# Designing a minibinder against the ferredoxin subunit of a non-heme iron oxygenase

Loops rich in proline, valine and isoleucine offer a binder few polar side chains to pair with, leaving mostly nonpolar bumps, exposed backbone and the occasional acidic group. That is the problem posed by this site on a gammaproteobacterial non-heme iron oxygenase ferredoxin subunit. All structures and binding outcomes here are computed predictions, not measurements.

Target sequence: MTEMAEEKTIKHTELESNSVTQFYLEDDTAVAIYNLGGEYFATSDVCTHGQAYLSEGDIRGDEIVCPFHEGSFDIRTGEPVDPPCVIPLERYEARVGEDGYIYIIVDE

Starting binder, 91 residues: MSEKVRELIREFRERYGLSEEEERKALERLGQLAGRGGISEEVRERAIERMREERPDLYEIFEEFFTEKWSEMSEEEREEFIDFIILLAFQ

At the start, binder helix 2 meets target I87 and P88, helix 3 runs along P80, V81 and P83, and helix 5 covers V86 and I87. The binder's tail reaches target H49, P83 and P84. Every mutation below is in the binder and is made on the best design so far.

Round 1. L33Q and R46Y replace a helix 2 leucine resting on target I87 and a helix 3 arginine hydrogen-bonded to the backbone of target V81. With both, the modelled complex seems more loosely bound, so the starting design stays. No reliable binding geometry emerges, and either lost contact could be responsible.

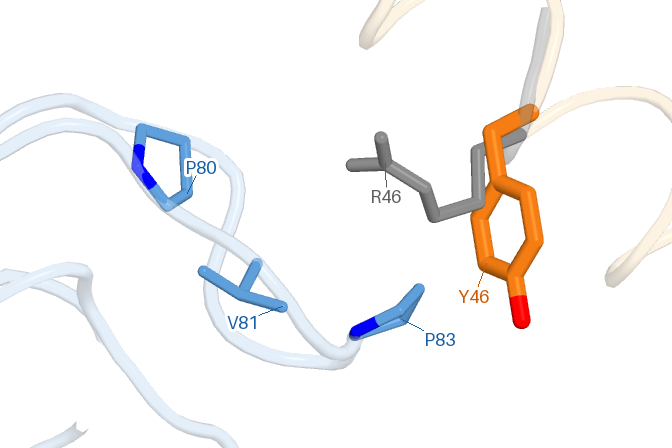
R46Y overlaid on the earlier pose near target P80, V81 and P83, with the old side chain gray, the new one orange and the target blue. Only one of the repeated predictions is pictured each time, with dashes for its possible hydrogen bonds; the discussion ignores those that don't recur across predictions.

Round 2. I39N changes a loop residue that only grazes target V86, and E54R changes a helix 3 residue with no consistent contact. The pair is predicted to favor complex formation and is kept. N39 hydrogen-bonds to the target backbone at V86 and R54 at P83. Binder R46 adds a backbone bond at target P80, while binder F90 loses its bond to target H49. Pairing more of the exposed backbone plausibly explains the gain, though the two mutations share the credit.

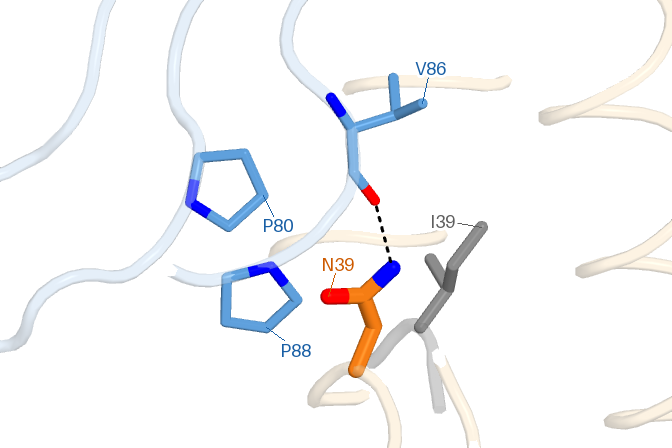
I39N beside target P80, V86 and P88.

Round 3. R46W replaces the arginine bonded to target P80 and V81, while I86L reshapes a helix 5 contact with target V86. The model estimates that they greatly diminish binding, and both are dropped. The binder has no clear placement, perhaps because tryptophan cannot reproduce arginine's multiple hydrogen bonds, although leucine's different branching may also matter.

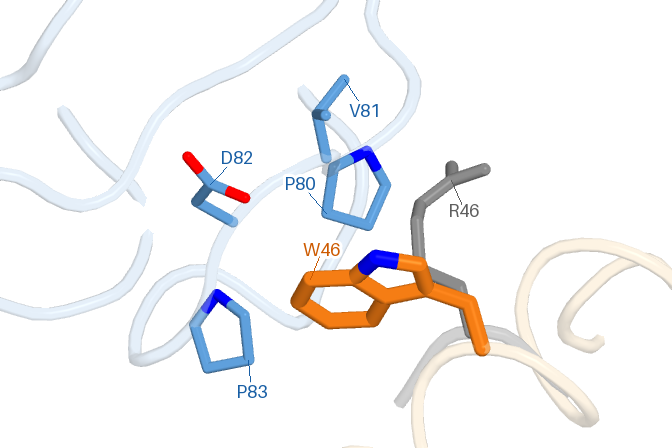
R46W overlaid on the earlier pose, with target P80, V81, D82 and P83.

Round 4. Q32E alters a helix 2 residue brushing target I87, R55K a loop residue without steady contacts, and L87M a helix 5 residue lying against target I87. Introducing them increases predicted affinity, and all three carry forward. E32 now packs against target I87, M87 spans V86 and I87, and K55 remains unengaged. Binder R54 also gains a salt bridge to target D82. Wider nonpolar coverage and charge pairing may both contribute.

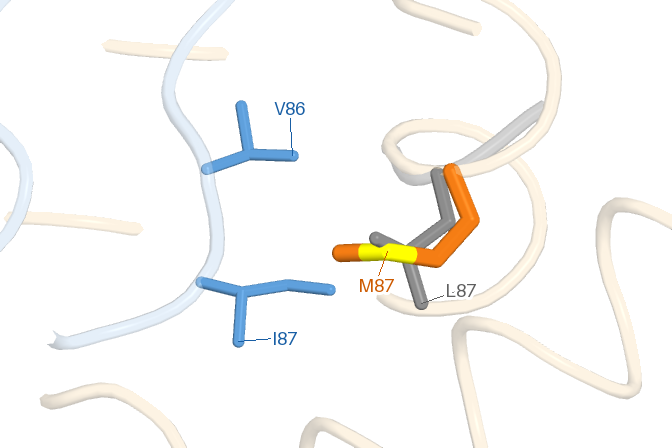
L87M beside target V86 and I87.

Round 5. N39L replaces the amide bonded to target V86, and M87R replaces the methionine covering target V86 and I87. In the best design so far, this combination is predicted to be strongly unfavorable to binding, and it is discarded. No dependable complex is found. Leucine's side chain cannot hydrogen-bond and arginine brings charge to a nonpolar patch, so both are suspects.

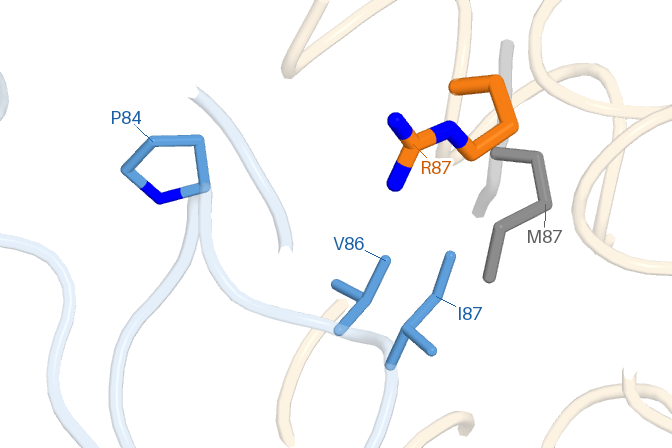
M87R with target P84, V86 and I87.

Round 6. R50Y changes a helix 3 arginine that now pairs with target D82 and leans on P83. With tyrosine, the computed complex seems more loosely bound, so R50 stays. Y50 still touches target P83 but cannot form the salt bridge. Binder R54 also loses both its target interactions, and binder V43 leaves target E79. The charge at position 50 probably helps hold this stretch in place.

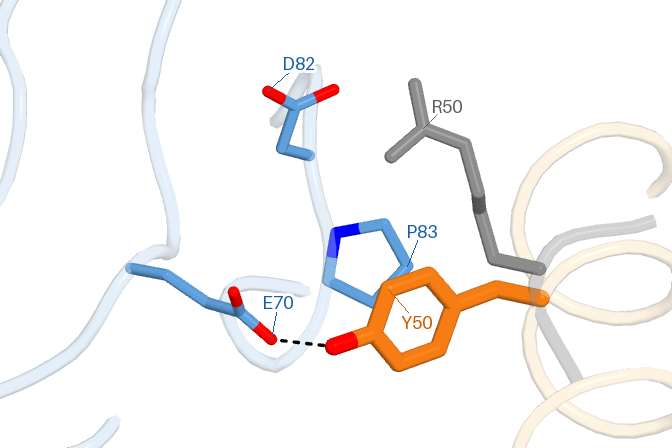
R50Y with target E70, D82 and P83.

Round 7. L33M, R46W and A47M change, respectively, a contact with target I87 and P88, the bonds to target P80 and V81, and a helix 3 alanine just reaching target P83. Together they are expected to disfavor complex formation, and none is kept. M33 retains both partners, M47 spreads over target P80, V81, P83 and V86, and W46 bonds only to V81. Losing the P80 bond may outweigh the added packing, but the effects cannot be separated.

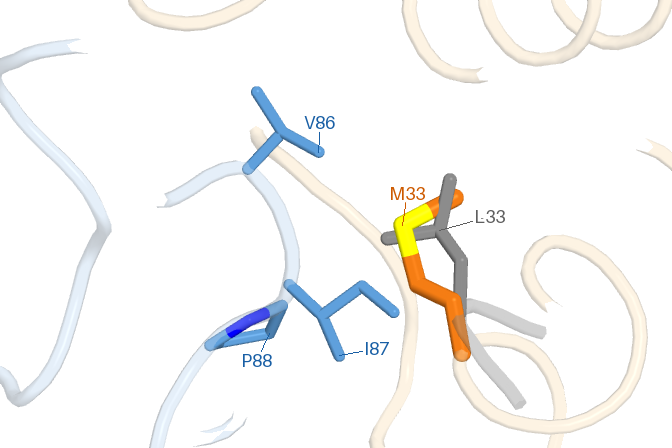
L33M beside target V86, I87 and P88.

Round 8. M51L changes a helix 3 residue with no regular contact, M87E the cover over target V86 and I87, and F90M the tail's ring on target P83, P84 and V86. The model estimates sharply diminished binding, so the set is rejected. With no trustworthy geometry to inspect, charge against nonpolar residues and loss of the ring are only plausible causes.

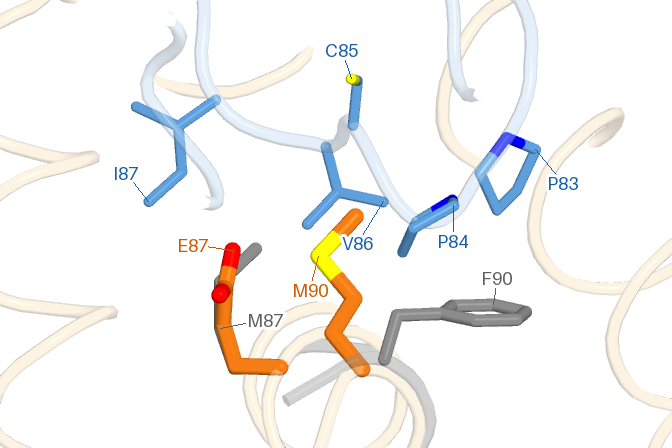
F90M and M87E overlaid on the earlier pose, with target P83, P84, C85, V86 and I87.

Round 9. F90Q alone replaces the ring lying across target P83, P84 and V86. Introducing it greatly decreases predicted affinity, and F90 stays. The binder no longer docks convincingly. Aromatic faces stack well on proline rings, and a flexible polar amide is probably a poor substitute.

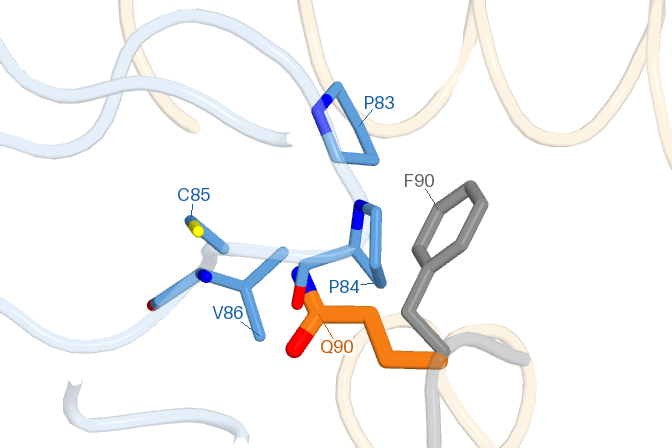
F90Q overlaid on the earlier pose, with target P83, P84, C85 and V86.

Round 10. R46F, R50K and F90H alter the bonds to target P80 and V81, a salt bridge to D82, and the packing over P83, P84 and V86. The trio appears highly unfavorable to modelled binding and is dropped. Its placement is uncertain. Keeping a charge at 50 and a ring at 90 seems insufficient here, though no single mutation can be blamed.

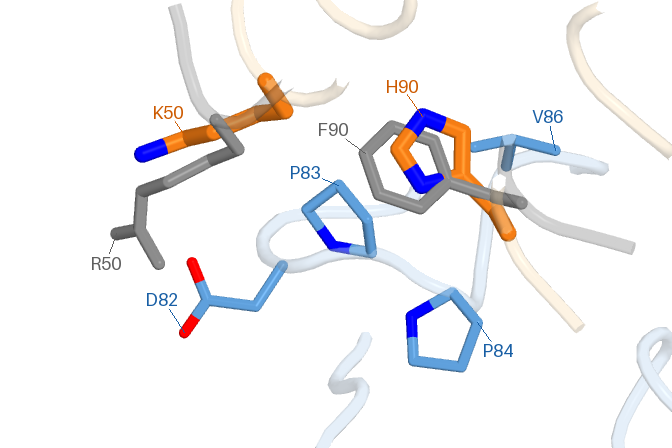
F90H and R50K with target D82, P83, P84 and V86.

Round 11. N39A removes the amide bonded to the backbone of target V86. With alanine, the predicted complex seems much more loosely bound, so N39 stays. A39 makes no lasting contact. Binder L33 loses target P88 and binder R54 its salt bridge, although binder R46 picks up target P83. This suggests that the asparagine anchors its surroundings.

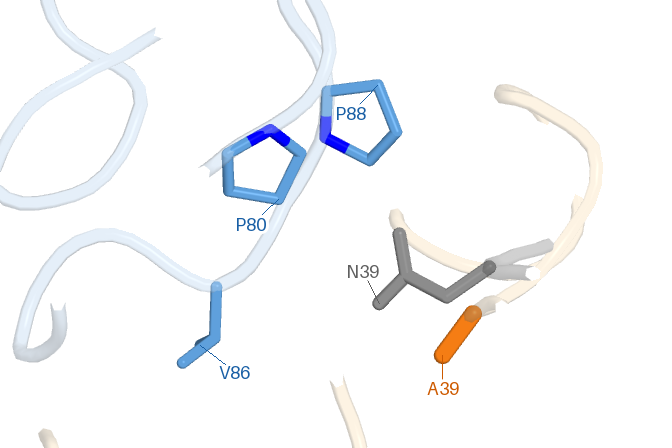
N39A beside target P80, V86 and P88.

Round 12. N39H puts a polar ring in place of that same amide on target V86. It is predicted to disfavor complex formation and is not kept. H39 preserves the backbone bond, but binder L33 loses target I87 and P88, and binder V43 loses target E79. Histidine costs less than alanine, which suggests that both the bond and asparagine's compact shape matter.

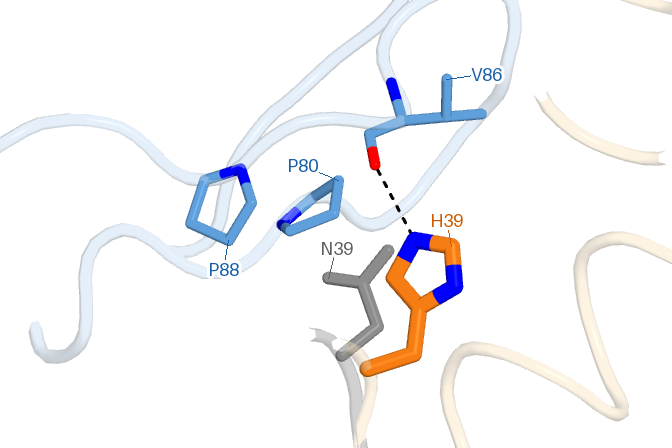
N39H beside target P80, V86 and P88.

Round 13. A47L enlarges the helix 3 alanine that scarcely reaches target P83. The model estimates that it boosts binding, making this the best design so far. L47 packs against target P83 and V86, probably filling spare room between them. That apparently outweighs the packing lost by binder R36 on target P88 and binder R46 on target V81.

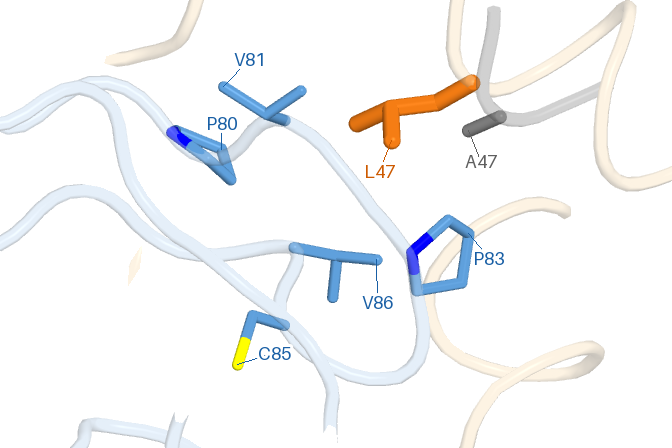
A47L with target P80, V81, P83, C85 and V86.

Round 14. R36Q shortens a helix 2 side chain bonded to the backbone of target P88, and I86Q makes a contact with target V86 polar. Introducing them decreases computed affinity substantially, and both are discarded. No well-defined complex results. Shorter reach at 36, lost nonpolar packing at 86, or both could explain it.

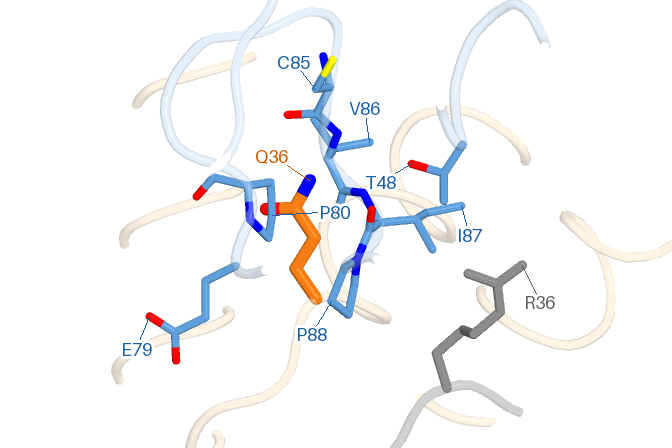
R36Q overlaid on the earlier pose, with target residues including V86, I87 and P88.

Round 15. R54Y replaces the arginine that pairs with target D82 and bonds to the backbone of P83. It seems unfavorable to predicted binding, so R54 stays. Y54 finds no stable partner, and binder R46 loses its bond to target V81. Neither tyrosine nor the original glutamate engages here, pointing to a need for a long, positive hydrogen-bond donor.

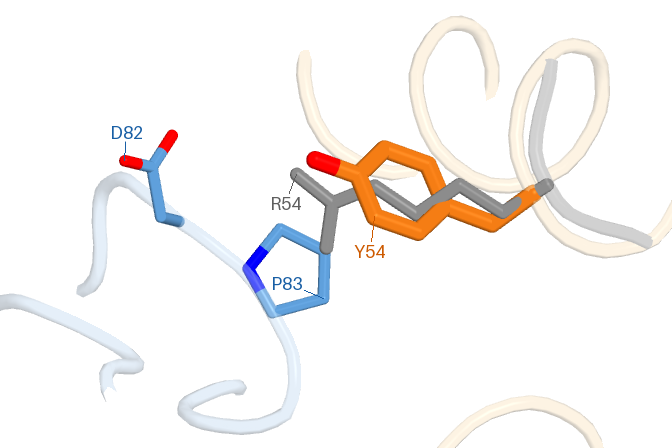
R54Y beside target D82 and P83.

Round 16. E32S changes a contact with target I87, L47R the packing on P83 and V86, and R54P the links to D82 and P83. The set is expected to strongly disfavor complex formation and is rejected. The model cannot settle on an arrangement. Serine's short reach, charge in a nonpolar gap and proline's disruption of a helix are all possible causes.

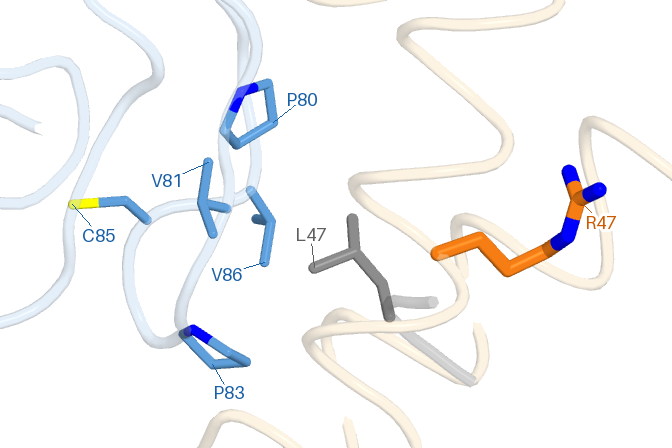
L47R overlaid on the earlier pose, with target P80, V81, P83, C85 and V86.

Round 17. L47V shortens the side chain resting on target P83 and V86. The model estimates that it diminishes binding, so L47 stays. V47 touches the same two residues, and binder R46 regains packing on target V81, so the contacts do not explain the loss. Leucine may simply fill the space better than valine or alanine.

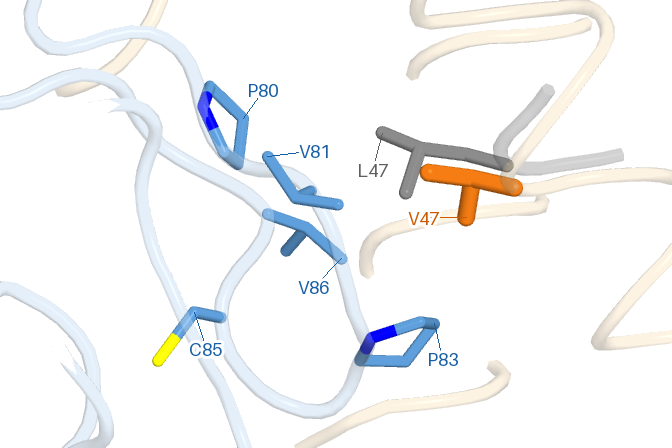
L47V with target P80, V81, P83, C85 and V86.

The best design overall comes from round 13 and carries Q32E, I39N, A47L, E54R, R55K and L87M. It is predicted to bind far better than the start, with a confidently modelled interface.

Final sequence: MSEKVRELIREFRERYGLSEEEERKALERLGELAGRGGNSEEVRERLIERMRERKPDLYEIFEEFFTEKWSEMSEEEREEFIDFIIMLAFQ

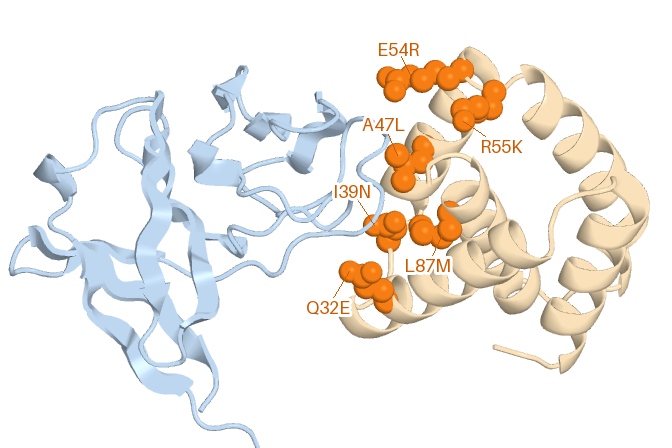
The final complex, with the target pale blue, the binder pale orange and side chains that differ from the start as orange spheres.

For this target, the predictions favor a binder that hydrogen-bonds to the loop's backbone while covering its nonpolar side chains. Single mutations support a compact asparagine at binder position 39 for the backbone of target V86, arginines at 50 and 54 for target D82, leucine at 47 against target P83 and V86, and phenylalanine at 90 over target P83 and P84. Less directly, combined mutations support arginines at binder positions 36 and 46 as donors to the target backbone, and nonpolar residues at 33, 86 and 87.

The predictions disfavor tyrosine in place of either arginine facing target D82, alanine or histidine at 39, the smaller valine or alanine at 47, and glutamine at 90. Aromatics at 46 and charges at 47 or 87 also look worth avoiding, though they appear only alongside other mutations.